Client: The target is an Ada DNA repair metal-binding domain-containing protein from Pseudomonadota: MPIEDPSCEDPARLWRAVQTRDRTQDGAFVYGVRTTGIYCRPSCPSRLALRQHVTFHSDWIAAEADGLRACLRCRPREGTQAKS

The starting nanobody, numbered sequentially along its chain, is: QVQLQESGGGLVQAGGSLRLSCAASEHISYIDAMGWFRQAPGKEREFVAAIIWFNGRTYYADSVKGRFTISRDNAKRTQYLQMSSLKPEDTAVYYCAAADSAHEPDDAEEYDYWGQGTQVTVSS

All structures and binding outcomes here are computed predictions, with none measured in an experiment.

What happens with isoleucine in place of the binder's His103?

Consultant: The predicted effect is strongly negative. His103, in CDR3, nestles among the target's Tyr31, Val33, Ile38, Cys40, Ser46 and Ala49, with hydrogen bonds to Thr35 and the Arg47 backbone. The variant has no reliably predicted binding position. Branched, nonpolar isoleucine probably cannot replace a flat ring that both fills space and forms hydrogen bonds.

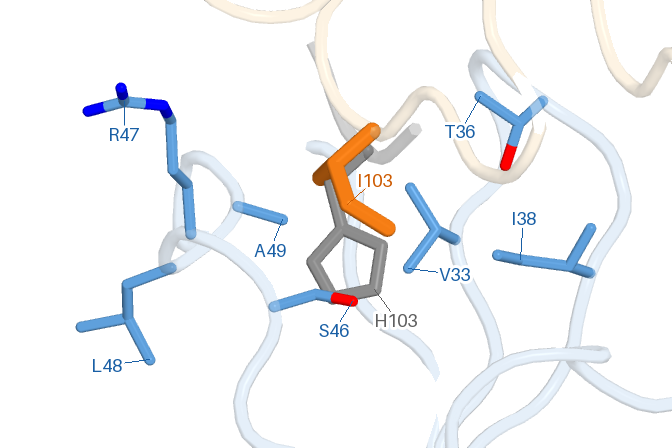
Isoleucine in place of His103 near the target's Val33, Ile38 and Arg47, with the old side chain gray, the new one orange and target residues blue. Here and below, any dashes link polar atoms that lie close in one sampled model; the discussion ignores those that don't recur across predictions.

Client: What about glutamine in place of Ile52, tyrosine in place of Glu109 and glutamine in place of Glu110, together?

Consultant: The modelled interaction gets weaker. In CDR2, Gln52 still touches the target's Thr36. In CDR3, Tyr109 gives up glutamate's salt bridge to the target's Arg47, while Gln110 gains hydrogen bonds with Arg47 and Leu48. The binder shifts, and its Phe54 leaves the target's Gly37 and Arg69. These losses may outweigh the gains, but no single mutation can be blamed.

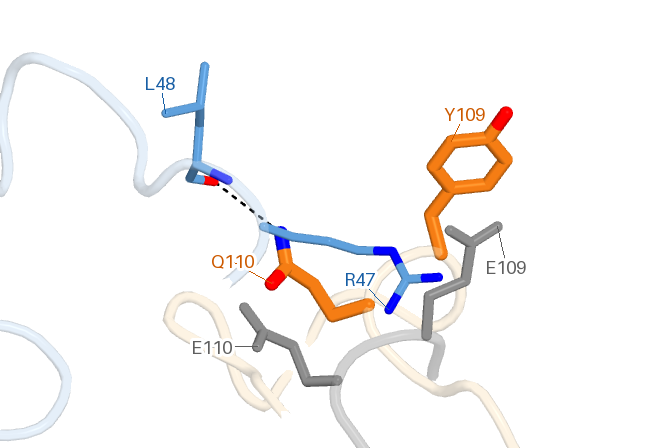
Glutamine in place of Glu110 and tyrosine in place of Glu109, beside the target's Arg47 and Leu48.

Client: And threonine in place of Asp100?

Consultant: The prediction is about level, so the starting design stays. This CDR3 residue trades a salt bridge with the target's Arg73 for a hydrogen bond to it. A neutral polar group seems sufficient, perhaps because the binder's Asp112 also pairs with that arginine.

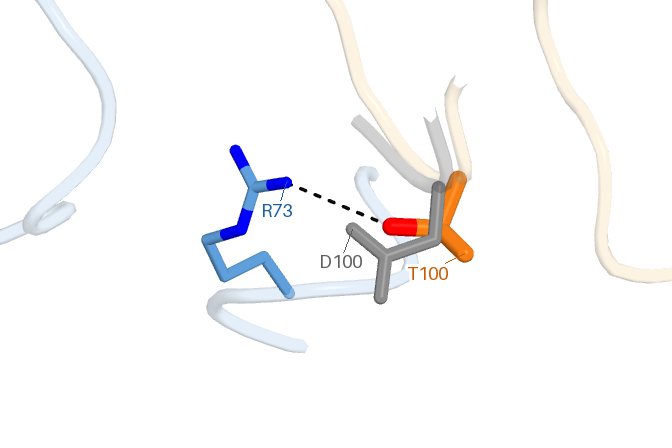
Threonine in place of Asp100, with the target's Arg73.

Client: How does leucine in place of Ala102 fare?

Consultant: Its predicted effect is negative. This CDR3 position keeps its backbone hydrogen bond to the target's Thr36, and leucine adds side-chain contact there. However, the binder's neighboring His103 loses its backbone bond to the target's Thr35, suggesting that the extra bulk nudges the loop.

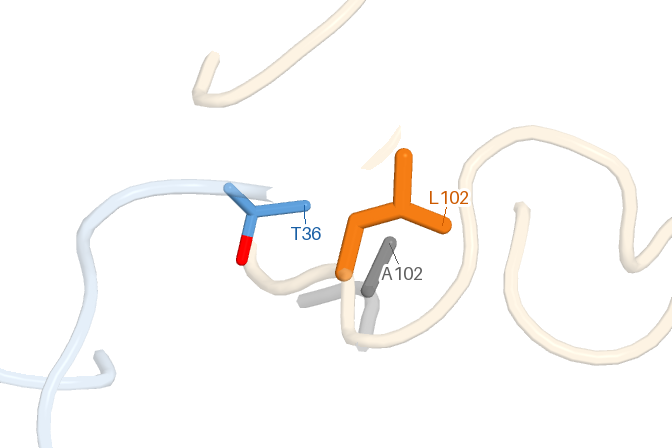
Leucine in place of Ala102, with the target's Thr36.

Client: What does aspartate in place of Glu109 do?

Consultant: It makes little difference to predicted binding and is not kept. The shorter acid still lies against the target's Arg47 and forms the salt bridge, so either length appears to serve.

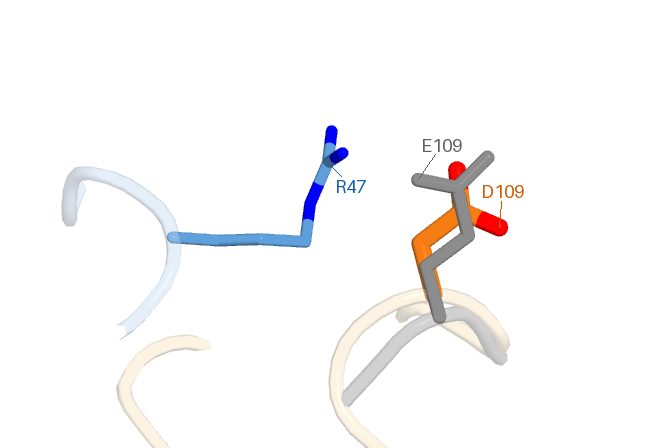
Aspartate in place of Glu109, with the target's Arg47.

Client: Suppose we put threonine in place of Phe54?

Consultant: That weakens the modelled interaction. The CDR2 phenylalanine rests against the target's Gly37 and Arg69, whereas threonine only grazes Arg69. A broad ring can cover the exposed backbone at a glycine and lie along an arginine. A new salt bridge from the binder's Asp32 to Arg69 apparently does not compensate.

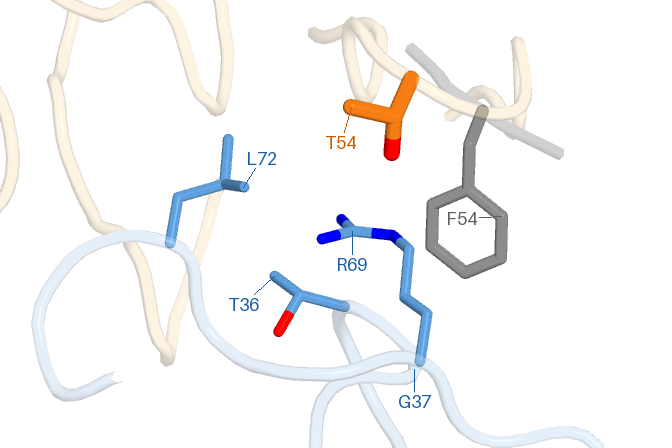
Threonine in place of Phe54, near the target's Gly37 and Arg69.

Client: What about tyrosine in place of Asp32?

Consultant: The modelled interaction gets much weaker. Asp32, in CDR1, only brushes the target's Thr36 and Ile38, yet with tyrosine the complex cannot be modelled with confidence. Such light contacts do not explain the loss, though there may be too little room for a ring.

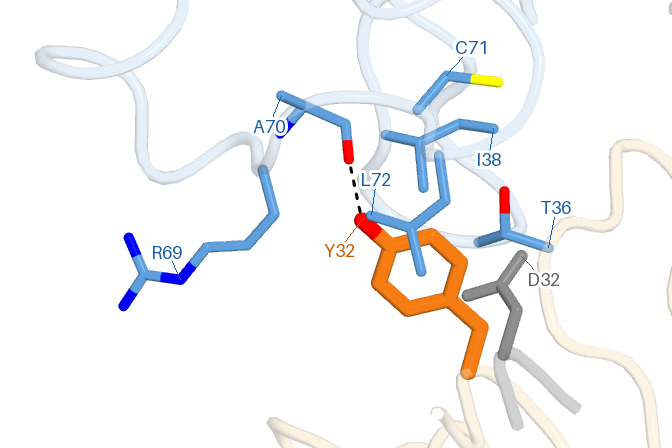
Tyrosine in place of Asp32, near the target's Thr36, Ile38 and Arg69.

Client: How about asparagine in place of Asp32, alanine in place of Ser101 and tyrosine in place of Asp107?

Consultant: The predicted effect is positive, and this variant becomes the best design so far. Asn32 keeps the same light touch on the target's Thr36 and Ile38. In CDR3, Ala101 stays against the target's Arg73 but loses the hydrogen bonds serine made with it and Ser46. Tyr107, also in CDR3, lies against the target's Arg47, which aspartate hardly reached. Aromatic rings pair well with arginine, but the credit belongs to the three mutations as a set.

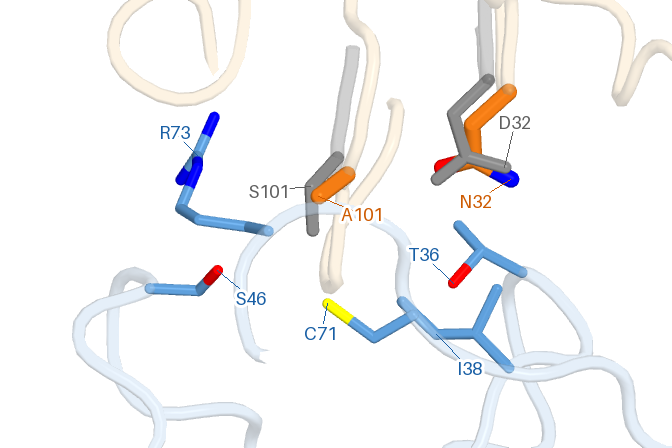
Alanine in place of Ser101 and asparagine in place of Asp32, near the target's Thr36, Ile38, Ser46 and Arg73.

Client: On that design, what happens with tyrosine in place of His103?

Consultant: Predicted binding falls sharply. Histidine fits among the target's Tyr31, Val33, Ile38, Ser46 and Ala49 and bonds to the Arg47 backbone, while the tyrosine variant finds no dependable placement. Taken with isoleucine, this suggests that the pocket needs histidine's particular size and ring nitrogens.

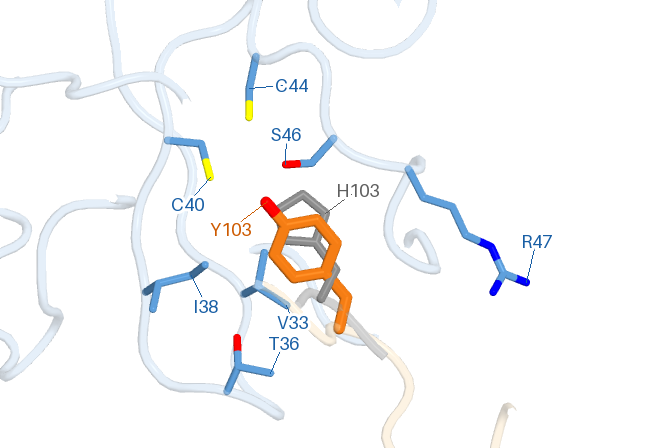
Tyrosine in place of His103, among the target's Val33, Ile38, Cys40, Ser46 and Arg47.

Client: And leucine in place of Ile52?

Consultant: The predicted effect is heavily negative. Isoleucine leans on the target's Thr36, and with leucine the binder's position becomes uncertain. The two differ only in branching, so local shape may matter. Still, glutamine kept that contact in an earlier combination, and the contacts leave the size of this loss unexplained.

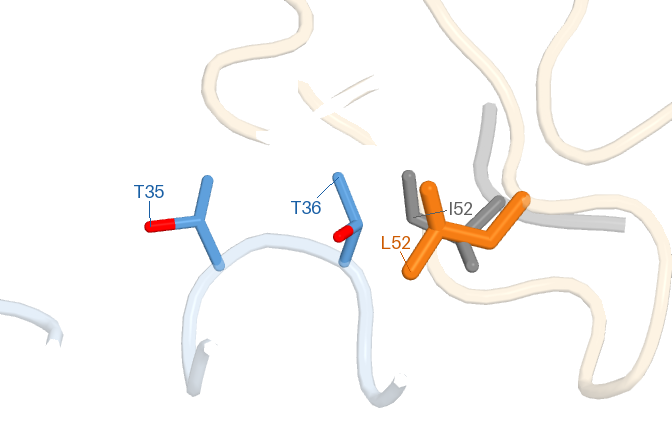
Leucine in place of Ile52, near the target's Thr35 and Thr36.

Client: What comes of glutamate in place of Ile52, aspartate in place of Ala101 and tyrosine in place of Glu104?

Consultant: The modelled interaction is far weaker, with no trustworthy arrangement of the complex. Previously, Ile52 touched the target's Thr36 and Ala101 its Arg73. Glu104, in CDR3, lay against the target's Ala49 and Leu50, hydrogen bonding to the Leu50 backbone and to His53 in a helix. Burying a charge at 52 or disturbing those bonds could each be costly, but this variant cannot separate them.

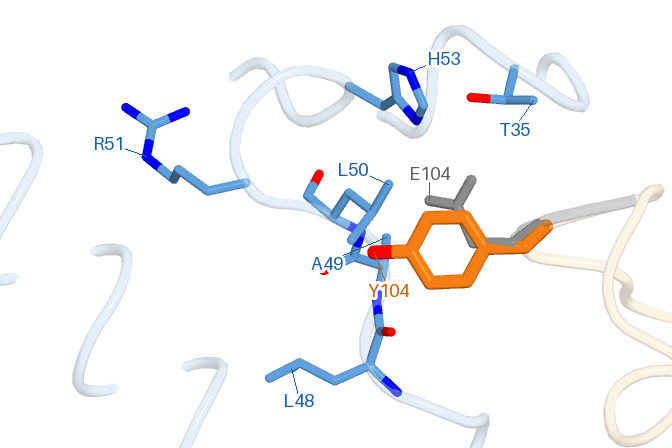
Tyrosine in place of Glu104, laid onto the earlier design's pose near the target's Ala49, Leu50 and His53.

Client: What about threonine in place of Arg57?

Consultant: The predicted effect is roughly neutral, and arginine stays. This CDR2 residue hydrogen bonds to the backbone of the target's Arg34, while threonine makes no lasting contact. That bond seems to contribute little.

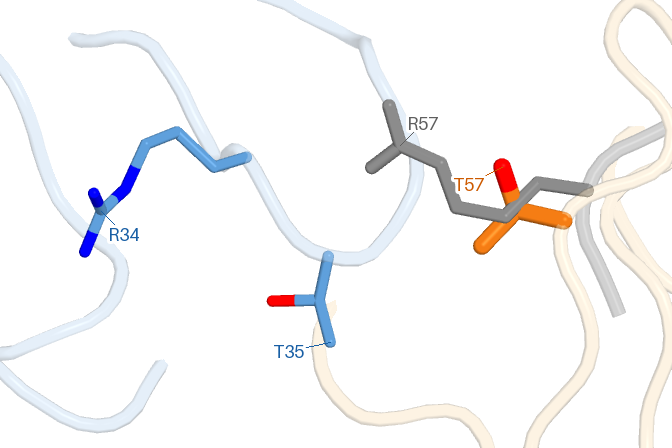
Threonine in place of Arg57, near the target's Arg34 and Thr35.

Client: And aspartate in place of Ala101 by itself?

Consultant: Modelled binding hardly moves, so the mutation is not adopted. The residue's contact switches from the target's Arg73 to Cys71, with no salt bridge. This tolerance points to the mutations at 52 and 104 as the likelier trouble in the earlier combination.

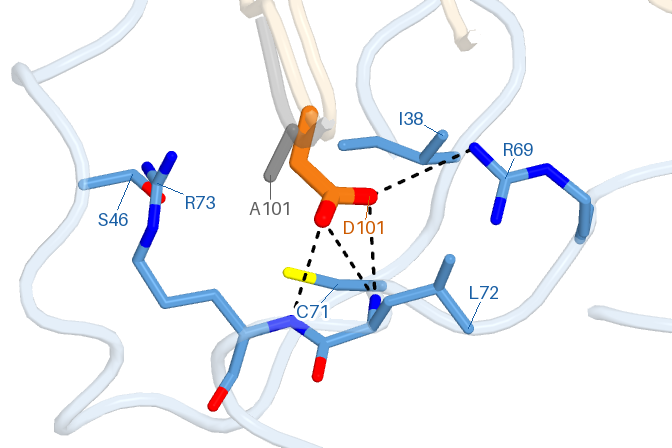
Aspartate in place of Ala101, near the target's Cys71, Leu72 and Arg73.

Client: How does serine in place of Tyr30 do?

Consultant: The prediction is much the same, and tyrosine remains. Both side chains at this CDR1 position touch the target's Leu72, so a large ring appears unnecessary for that contact.

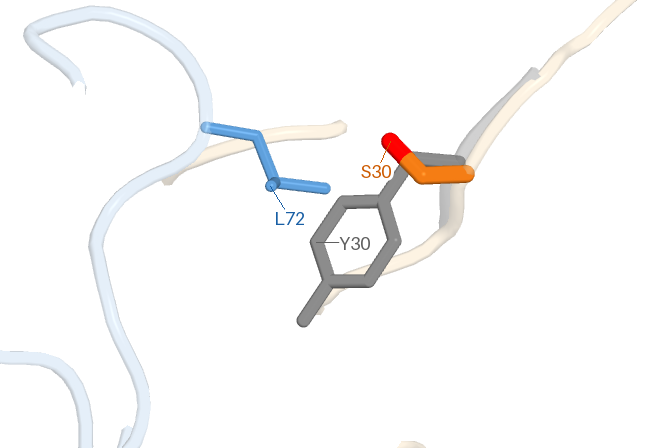
Serine in place of Tyr30, with the target's Leu72.

Client: What about aspartate in place of Glu110?

Consultant: The modelled interaction gets stronger, making this the best design so far. Glutamate lay against the target's Arg47, while aspartate only skims Arg47 and Arg73. The binder's Pro105 also loses contact with the target's Thr36. These contacts do not account for the gain, although a shorter acid might keep favorable charge near the arginines with less crowding.

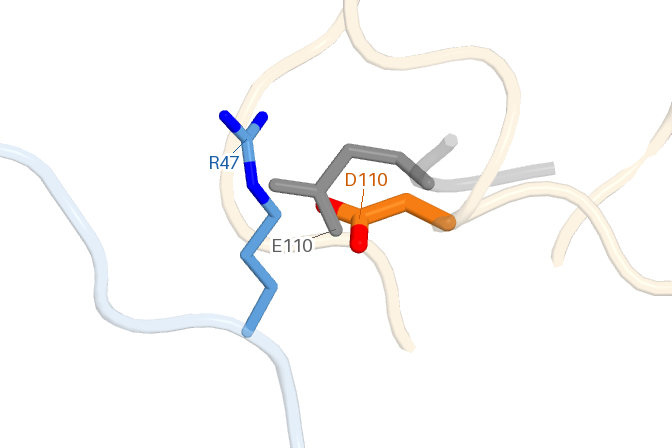
Aspartate in place of Glu110, with the target's Arg47.

Client: From there, what about aspartate in place of Ala101, glycine in place of Ala102 and aspartate in place of Glu104?

Consultant: Together they have a large negative predicted effect. Asp101 gains a hydrogen bond to the target's Ser46 and a salt bridge to Arg73, and Gly102 keeps the backbone bond to Thr36. Asp104 still touches the target's Leu50 but loses the hydrogen bonds to its backbone and to His53. The shorter reach is a plausible cause, though glycine may also loosen the loop.

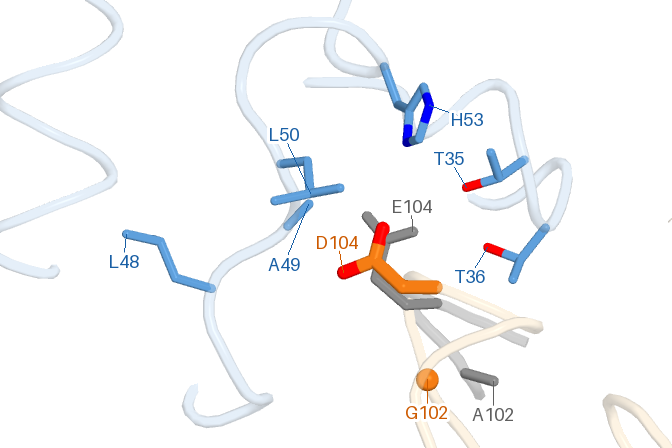
Aspartate in place of Glu104 and glycine in place of Ala102, near the target's Thr36, Leu50 and His53.

Client: And threonine in place of Asn55, aspartate in place of Tyr107 and asparagine in place of Asp112?

Consultant: This combination weakens the modelled interaction. Position 55, in CDR2, has no consistent target contact either way. Asp107 exchanges the ring's contact with the target's Arg47 for a salt bridge, and Asn112, in CDR3, loses the salt bridge to Arg73. Either change could contribute, and the new charge pair does not rescue the variant.

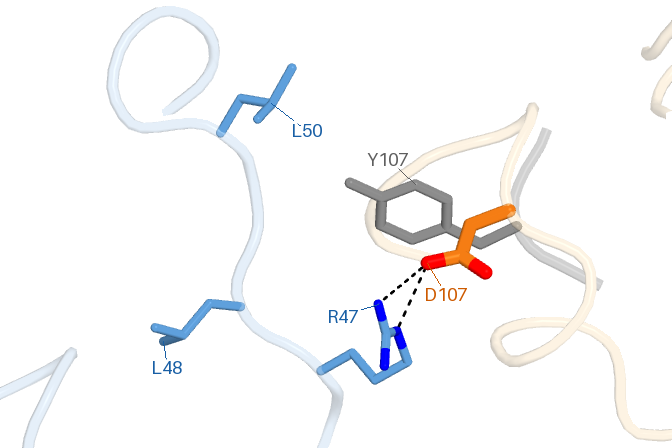
Aspartate in place of Tyr107, near the target's Arg47, Leu48 and Leu50.

Client: What happens with serine in place of Ala101?

Consultant: The predicted effect is positive, and the mutation is kept. Alanine simply rested against the target's Arg73. Serine touches Cys71 and hydrogen bonds to the Leu72 backbone, while its own backbone bonds to Arg73. These bonds probably outweigh the lost contact between the binder's His103 and the target's Ile38. Since this restores the starting residue, alanine may have contributed nothing to the earlier gain.

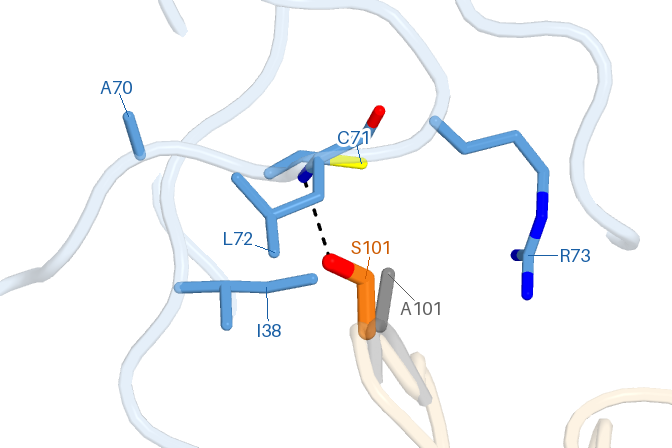
Serine in place of Ala101, near the target's Cys71, Leu72 and Arg73.

Client: Which design comes out best overall?

Consultant: That last variant, whose modelled interaction is far stronger than the starting design's, with a confidently predicted interface. It carries asparagine in place of Asp32, tyrosine in place of Asp107 and aspartate in place of Glu110. Here Asn32 hydrogen bonds to the target's Thr36 backbone, and Tyr107 to its Leu48 backbone.

Its sequence is: QVQLQESGGGLVQAGGSLRLSCAASEHISYINAMGWFRQAPGKEREFVAAIIWFNGRTYYADSVKGRFTISRDNAKRTQYLQMSSLKPEDTAVYYCAAADSAHEPDYAEDYDYWGQGTQVTVSS

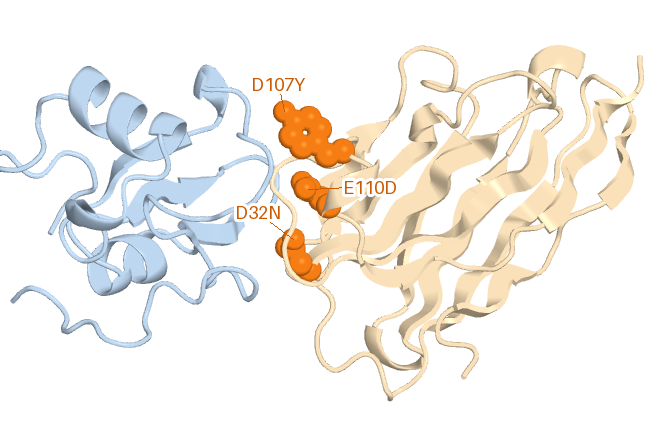
The whole final complex, with the target pale blue, the binder pale orange and side chains that differ from the start as orange spheres.

Client: So what does this target want from a binder?

Consultant: The predictions favor a CDR3 anchored by His103 in the pocket around the target's Tyr31, Val33, Cys40 and Ser46. Beside it, Glu104 appears to supply the reach needed to bond with the target's Leu50 and His53. Small residues suit the preceding positions, serine at 101 and alanine at 102. In CDR2, the predictions favor Ile52 against the target's Thr36 and the Phe54 ring over its Gly37 and Arg69.

Around the target's Arg47 and Arg73, the favored set is tyrosine at 107, either acid at 109 and aspartate at 110 and 112, though the evidence for 107 and 112 comes from combinations. Binder positions 30, 57 and 100 tolerate the small polar replacements tried. The predictions argue against replacing His103 or Ile52, adding bulk at 32 or 102, removing the ring at 54, or giving up Glu104's hydrogen bonds for a salt bridge elsewhere.